Substitutions in a minibinder against a polymerase beta nucleotidyltransferase domain-containing protein

The target is a polymerase beta nucleotidyltransferase domain-containing protein, with this sequence: MVVRSSRNIYIALATLLEHMLQKYTRYRVLREFFDCPTKDFHMRELSRRTKIAQPSVTNHLNSLVKEGLVIKEKKGIYPTYVANRDNVLFKLYKKSDVILRIKQTGLGDYIYDACQPDAIVLFGSSAKGEDLENSDIDLFIQAPEKRLNLLQYEKKLNRKINLFFEENFSRLSGELKNNIINGTVLNGYLKVF

The starting binder is: DPFGFMSEENRERFFDLARRALRLIRRALREDEANGGTADDIFTPAERRRHERLLRRMARAAS

Modelled complex:
């Protein structure tokens, strides 16, 4: 009698764990396309890179293709999959992912403590979800220039970080102004006037 | 992103441990069913200790 209750608890726990893992493994598959947006993947390669079983990767790929985030191609014997880079939702998810990953490194707090900036702004292709493999992360720091050691953050993000310092937004070139104002404020409030 | 409350490192560890816990439960359920499904506990004492350790590690990764 109590034995049936114990068994049912484990069945319920397994169901919950499976649900959580399906959401996480789907994200892990999708993130490969964020990181390598021009790459053609075979399912087996995605399985190897993510360490997710092939049936699960196949299910996630089918779901991502149906949603329009990934394009399935038949250029050879086995299908390949590539990011749908021009899709509005793909760009939105990709930019959201990079913003979250930057925040999780603690980079914003480090720069804030070192520079006391009015604002930290992510700009350029990453801010639009349009960055390609090995694109640099471009940050505008509204503060006087200061030397910072970015090595640990660059390793965590597997990308080079370029810092652009300027206290007075008006001194920037028109092109740079446009790129920064269309970026994403990570910290503080950008002062443009 | 529903996983944004954890660092990337803690998130990966949490889900690695979750996968291990799920495999342990599934194996124990299969073995119990094969033996008639009448056991008071699906785990041996060693399996129970391993399962509890996995759950404690998951809780630490999530905190």
């Amino acid at each position: 009698m109590v034995v049936r209750s114990s068994r049912n608890i484990y069945i319920a726990l397994a169901t919950l764990l499976e649900h959580m893992l399906q959401k996480y493994t789907r994200y892990r598959v999708l993130r490969e396309f964020f990181d390598c947006p021009t790459k053609d993947f075979h399912m087996r390669e995605l399985s190897r890179r993510t360490k997710i079983a092939q049936p699960s990767v196949t299910n996630h790929l089918n779901s991502l293709v149906k949603e329009g985030l990934v394009i399935k191609e038949k250029k050879g014997i086995y299908p390949t999959y590539v990011a749908n880079r021009d899709n509005v939702l793909f760009k939105l998810y990709k930019k959201s992912d990079v913003i979250l990953r930057i925040k999780q490194t603690g980079l914003g707090d480090y720069i804030y403590d070192a520079c006391q900036p009015d604002a930290i702004v992510l700009f350029g292709s990453s801010a639009k979800g349009e960055d390609l493999e090995n694109s640099d992360i471009d940050l505008f720091i509204q503060a006087p220039e200061k030397r910072l050691n970015l090595l640990q953050y660059e390793k965590k993000l597997n990308r080079k970080i370029n810092l652009f310092f300027e206290e007075n937004f008006s001194r920037l070139s028109g092109e740079l102004k446009n790129n920064i104002i269309n970026g994403t404020v990570l910290n503080g409030y950008l002062k443009v006037f | 992103d529903p996983f944004g409350f954890m660092s990337e490192e803690n998130r990966e560890r949490f889900f690695d441990l979750a996968r291990r816990a799920l495999r342990l439960i599934r194996r124990a359920l299969r073995e119990d069913e094969a033996n008639g499904g009448t056991a008071d506990d699906i785990f041996t004492p060693a399996e129970r200790r391993r399962h509890e350790r996995l759950l404690r590690r998951m809780a630490r990764a999530a905190s």

All structures and changes in binding described here come from computation, not from experiment.

The first variant is A21P/I25F, in the binder's first helix. In the starting design, which is the initial reference, A21 grazes target L17 and I25 rests against target Y10 and L13. Predicted affinity falls sharply. The variant cannot be placed reliably on the target, so its contacts are unknown. Proline may disrupt the helix and phenylalanine may crowd the interface, but their effects cannot be separated.

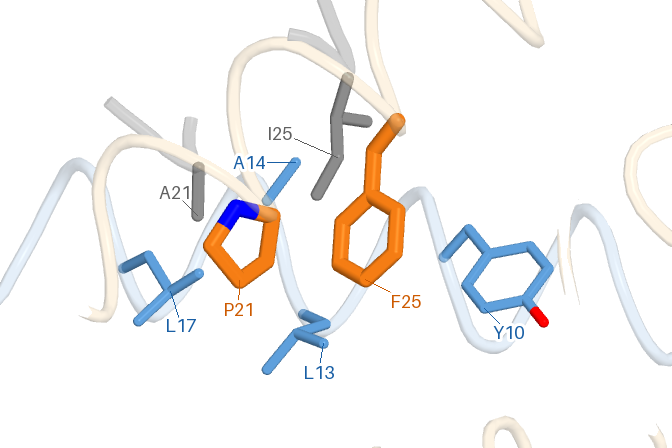
A21P/I25F beside target Y10, L13, A14 and L17, with old side chains gray, new ones orange and target residues blue. Only one of the repeated predictions is pictured each time, with dashes for its possible hydrogen bonds; the text counts only contacts that most of the models share.

L29M/D40L changes a helix leucine that lies against target R7 and I11, and a loop aspartate that touches target V3. This variant ranks far worse, and its binding position is uncertain. Methionine may fit less neatly than branched leucine, or the loop may not tolerate a hydrophobic replacement for aspartate.

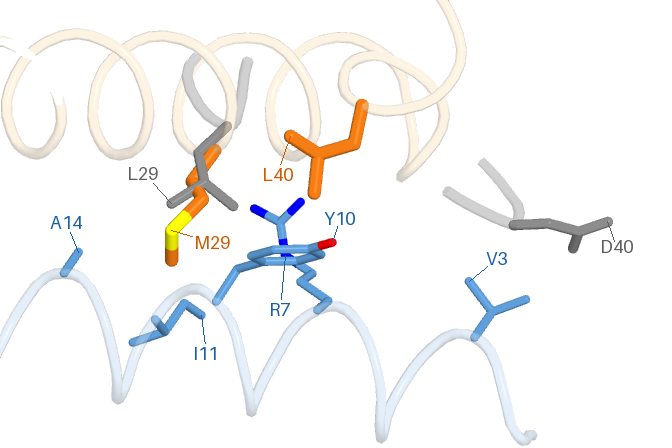
L29M/D40L laid onto the reference pose, with target V3, R7, Y10, I11 and A14.

A39L enlarges a loop residue that only brushes target V3. The predicted effect is strongly negative. No dependable complex emerges, and so slight an original contact does not explain the loss. The loop's own shape may need a small residue here.

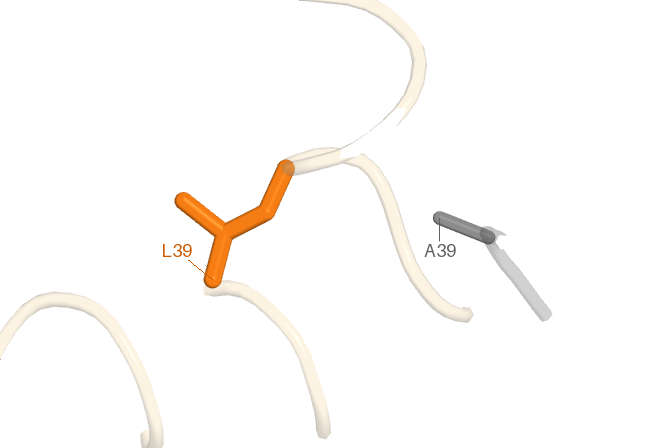
A39L laid onto the reference pose, with no target residue close enough to draw.

In E12F/F14I, both substitutions fall in the first helix, where E12 forms a salt bridge with target R31 and F14 leans on target M20. The modelled interaction gets weaker, and the new contacts cannot be assigned with confidence. Losing the charge pair, the aromatic ring against the methionine, or both could be responsible.

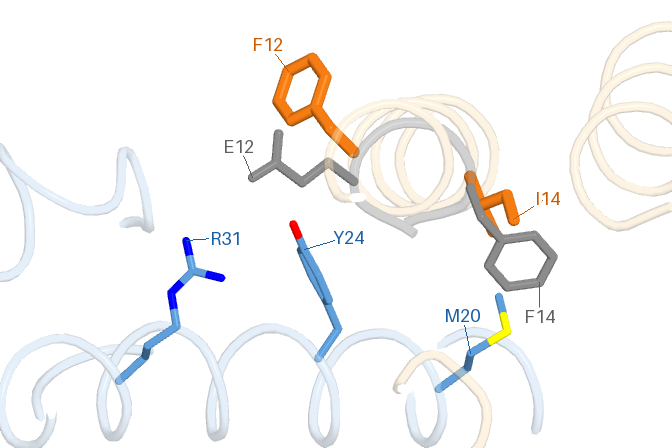
E12F/F14I with target M20, Y24 and R31.

D40F changes only the loop aspartate next to target V3. The variant is expected to be a much weaker binder and has no well-defined placement. Taken with the earlier variant containing D40L, this suggests that a bulky hydrophobic side chain suits this loop position poorly.

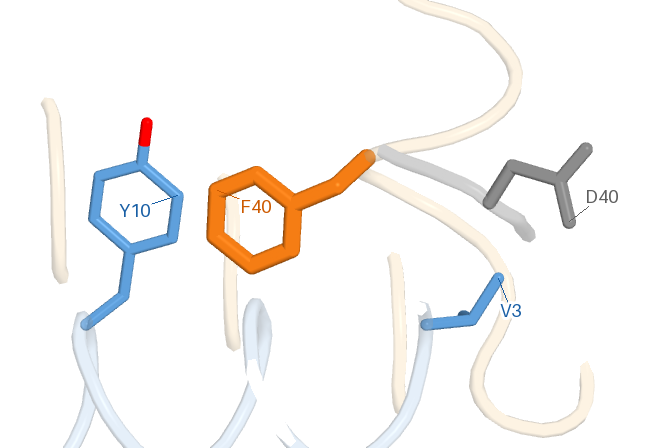
D40F laid onto the reference pose, with target V3 and Y10.

L29E puts an acid in place of the leucine that contacts target R7 and I11. Predicted affinity falls steeply, leaving no trustworthy structure to inspect. Glutamate could in principle pair with arginine, but the isoleucine and the arginine's hydrocarbon stem probably favor a nonpolar partner.

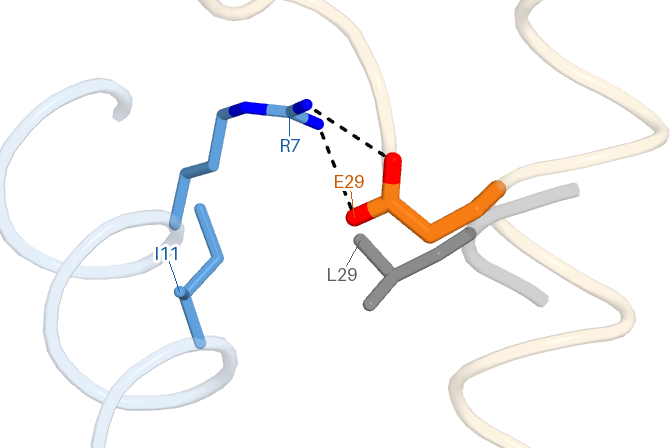
L29E with target R7 and I11.

R11Q replaces a first-helix arginine that sits near target R31, another positive charge. The modelled interaction gets much stronger. Binder Q11 settles against target Y24, while binder D1 gains a contact with target Y27 and binder D40 loses its packing against target V3. Relief of charge repulsion is the likely reason, since glutamine stays polar but is neutral. R11Q is carried forward as the new reference.

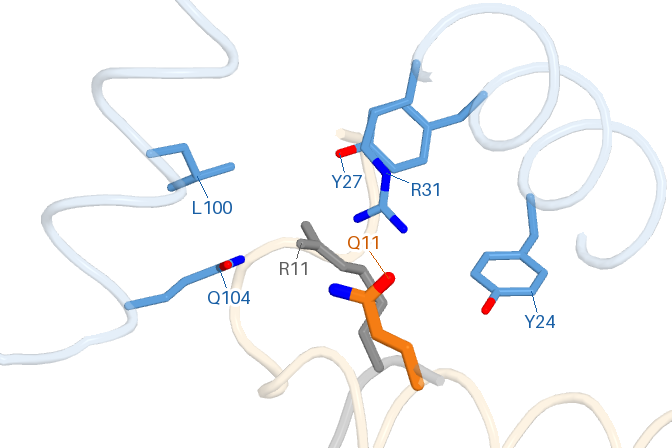
R11Q with target Y24, Y27, R31, L100 and Q104.

E12D shortens a glutamate that, in this reference, only skims target Y24 and R28. The ranking is about the same, and the substitution is not kept. The aspartate makes a hydrogen bond to target Y24 and a salt bridge with target R28. Such polar contacts may only just repay the cost of displacing water.

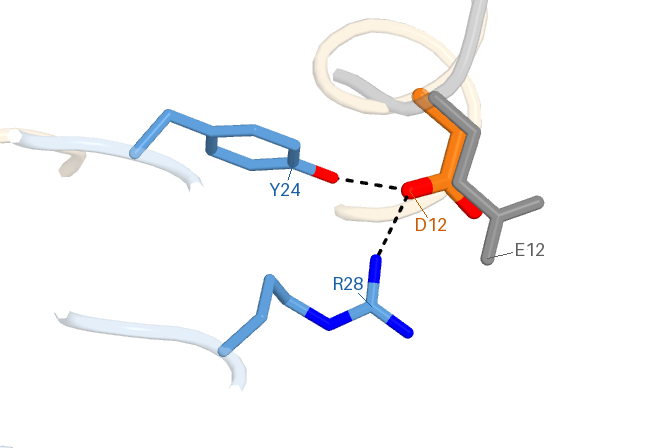
E12D with target Y24 and R28.

F15L alters a first-helix phenylalanine nestled among target M20, L21 and Y24. The variant ranks far worse, with no reliable bound arrangement. Leucine is also hydrophobic, so the size and flat shape of the ring probably matter here.

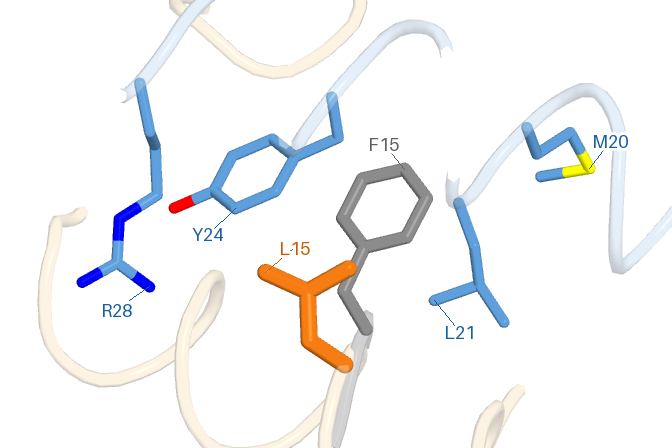
F15L with target M20, L21, Y24 and R28.

D40S replaces the loop aspartate, which in the current reference has a backbone hydrogen bond with target S6. Predicted affinity is essentially unchanged, and the reference stays. Serine makes only glancing contact with target V3 and S6. The charge therefore seems dispensable, with a small polar residue accepted where phenylalanine is not.

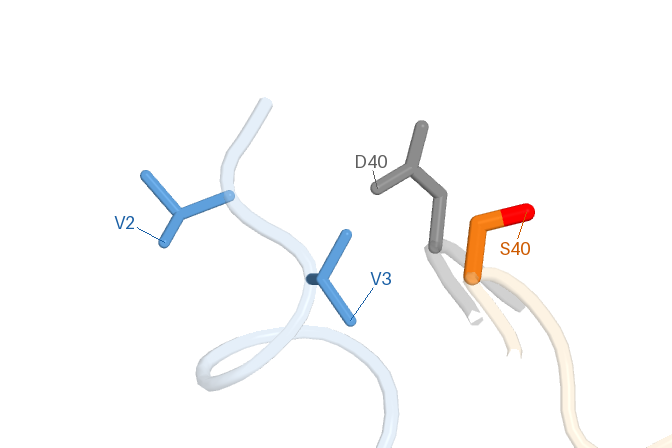
D40S with target V2 and V3.

D41E/H51I changes a loop aspartate lightly touching target S6 and Y10, and a second-helix histidine that rests on target Y10. The predicted effect is positive. Binder E41 only brushes target S6, I51 keeps the contact with target Y10, and binder L55 now meets target L13. A more hydrophobic face may seat the second helix better, although neither substitution is tested alone. Both join R11Q in the reference.

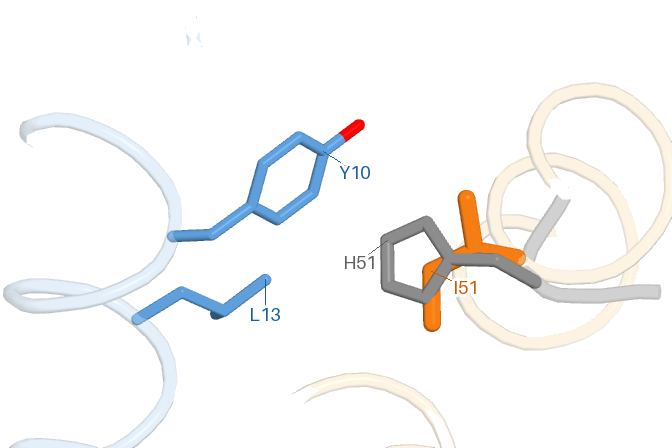
H51I with target Y10 and L13.

L22K replaces a leucine in the middle of the first helix that contacts target A14, L17 and E18. A much weaker binder is expected, and the model gives no convincing complex. The cost of putting a charge against the alanine and leucine probably outweighs any attraction to the glutamate.

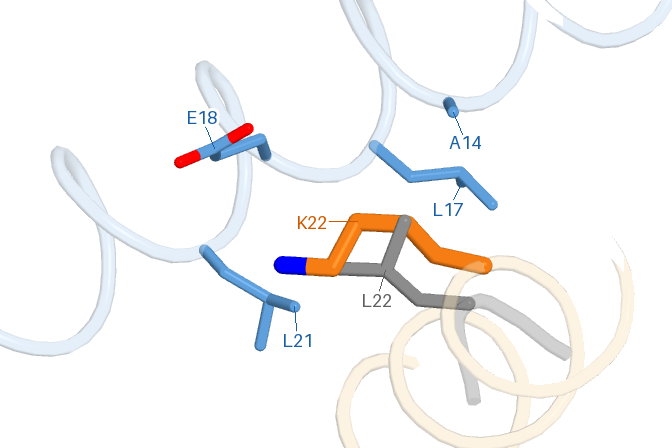
L22K laid onto the reference pose, with target A14, L17, E18 and L21.

A21I enlarges the alanine at the fringe of target L17. The predicted effect is neutral, so alanine stays. Isoleucine presses more fully against that leucine, and binder D1, I25 and D40 gain, respectively, a salt bridge with target R31, contact with target A14 and a backbone hydrogen bond with target R7. There appears to be room here, but the added contacts bring no clear predicted benefit.

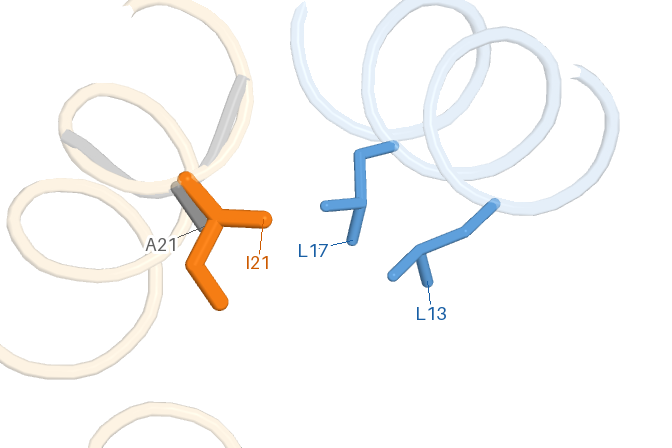
A21I with target L13 and L17.

G4L adds a side chain in the binder's N-terminal loop, where glycine has a backbone hydrogen bond with target Q104. Predicted affinity rises. Leucine keeps that bond and reaches target Y27 and L100, which also gain contacts from binder F3 and F5, respectively. Binder D1 leaves those two residues and the like charge of target D97, forming a salt bridge with target K23. The gain plausibly comes from covering a hydrophobic patch with nonpolar groups instead of an acid. G4L enters the reference.

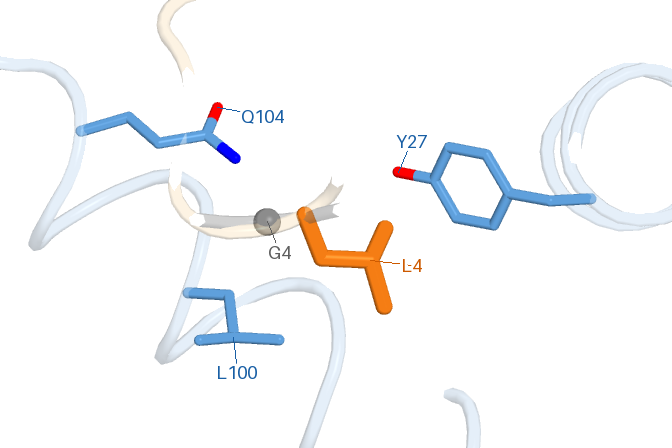
G4L with target Y27, L100 and Q104.

F15A removes the ring that spans target M20, L21 and Y24. This variant ranks worse. Alanine retains only the contact with target Y24. Binder F3 shifts from target K23 and Y27 toward target M20, binder D1 loses its salt bridge, and binder M58 reaches target L17. The shift of binder F3 may partly fill the vacancy, at the expense of the loop's own contacts.

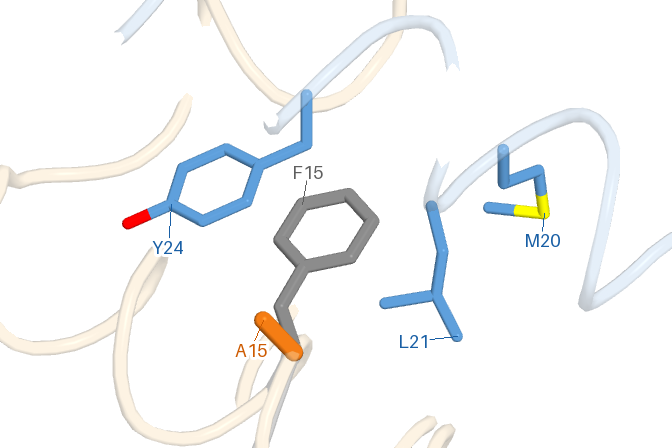
F15A with target M20, L21 and Y24.

F3P/E12D changes a loop phenylalanine lying across target K23, Y24 and Y27, along with the glutamate that grazes target Y24. The modelled interaction weakens. Proline finds no lasting contact and binder L4 loses target Y27, although binder L22 gains target L21 and D12 again bonds to target Y24 and R28. Because E12D alone is neutral in an earlier reference, F3P is the likelier cause.

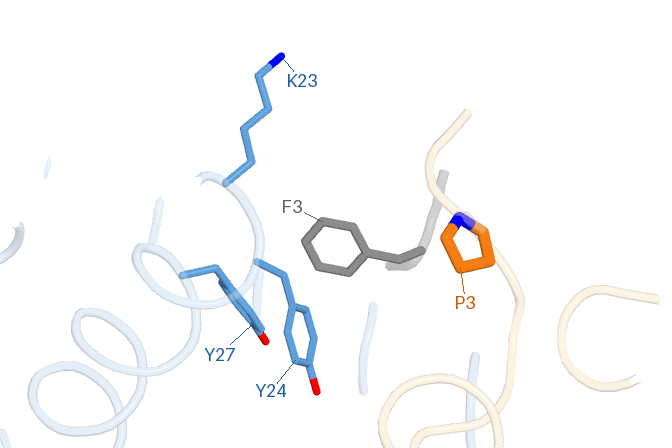
F3P with target K23, Y24 and Y27.

F15K puts a long, charged side chain in place of the ring among target M20, L21 and Y24. The predicted effect is large and negative. Lysine still touches target L21 and Y24 but not M20. Binder F3 shifts and D1 loses its salt bridge, as with alanine, while binder E12 gains polar bonds to target Y24 and R28. A flexible, charged chain is presumably a poor replacement for a ring on this nonpolar surface.

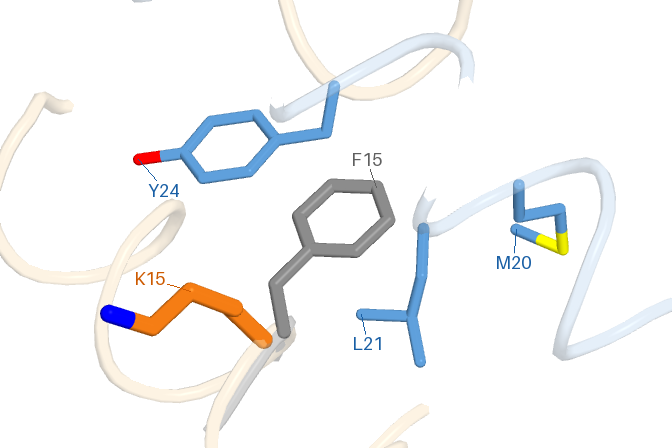
F15K with target M20, L21 and Y24.

R19F/F43Q changes a first-helix arginine against target L21 and a loop phenylalanine against target Y10. Predicted affinity holds about level, and the pair is not adopted. Each new residue keeps the same partner, while binder A28 and L29 gain contact with target Y10 and binder M58 with target L17. Both positions may be tolerant, or a gain at one may offset a loss at the other.

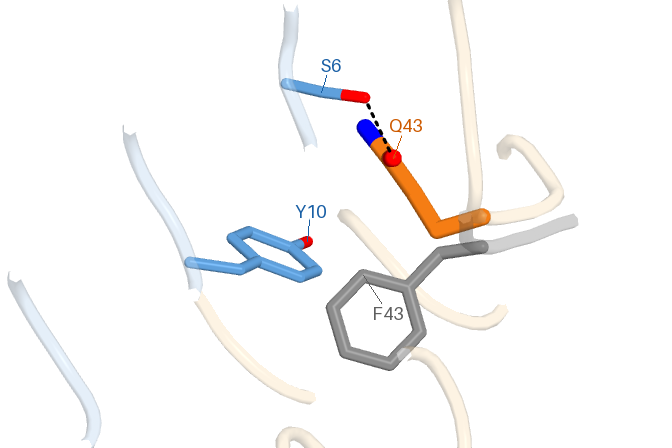
F43Q with target S6 and Y10.

The best design overall is G4L/R11Q/D41E/H51I, which ranks far better than the start and has a confidently predicted interface. Its sequence is: DPFLFMSEENQERFFDLARRALRLIRRALREDEANGGTADEIFTPAERRRIERLLRRMARAAS

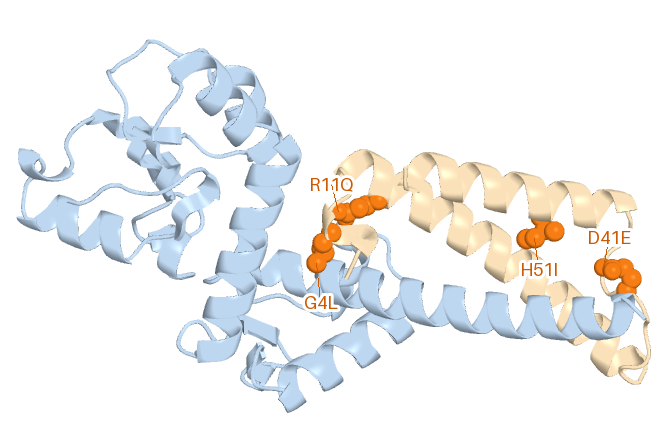
The final complex, with the target pale blue, the binder pale orange and the side chains of G4L/R11Q/D41E/H51I as orange spheres.

The predictions favor a binder that lays a hydrophobic helix face along the target from R7 to Y24. Binder position 15 prefers phenylalanine against target M20, L21 and Y24, over leucine, alanine or lysine. Binder positions 22 and 29 favor leucine over the charged replacements tried, even with an opposite charge nearby. Binder F14 and I25 extend this face, though neither is tested alone. Binder E8, R26 and D32 border it with modelled salt bridges to target R31, E18 and R7, whose value is untested.

Around that core, the predictions favor neutral glutamine at binder position 11, near target R31, and hydrophobic side chains in the N-terminal loop: L4 against target Y27 and L100, and probably the ring of F3 across target K23, Y24 and Y27. At the other end, binder E41 and I51 are favored as a pair, with the former hydrogen-bonded to target S6 in the final model and the latter against target Y10. The things to avoid are a positive charge beside target R31, charges within the hydrophobic face, bulky hydrophobic residues at binder positions 39 and 40, and possibly proline at binder positions 3 and 21.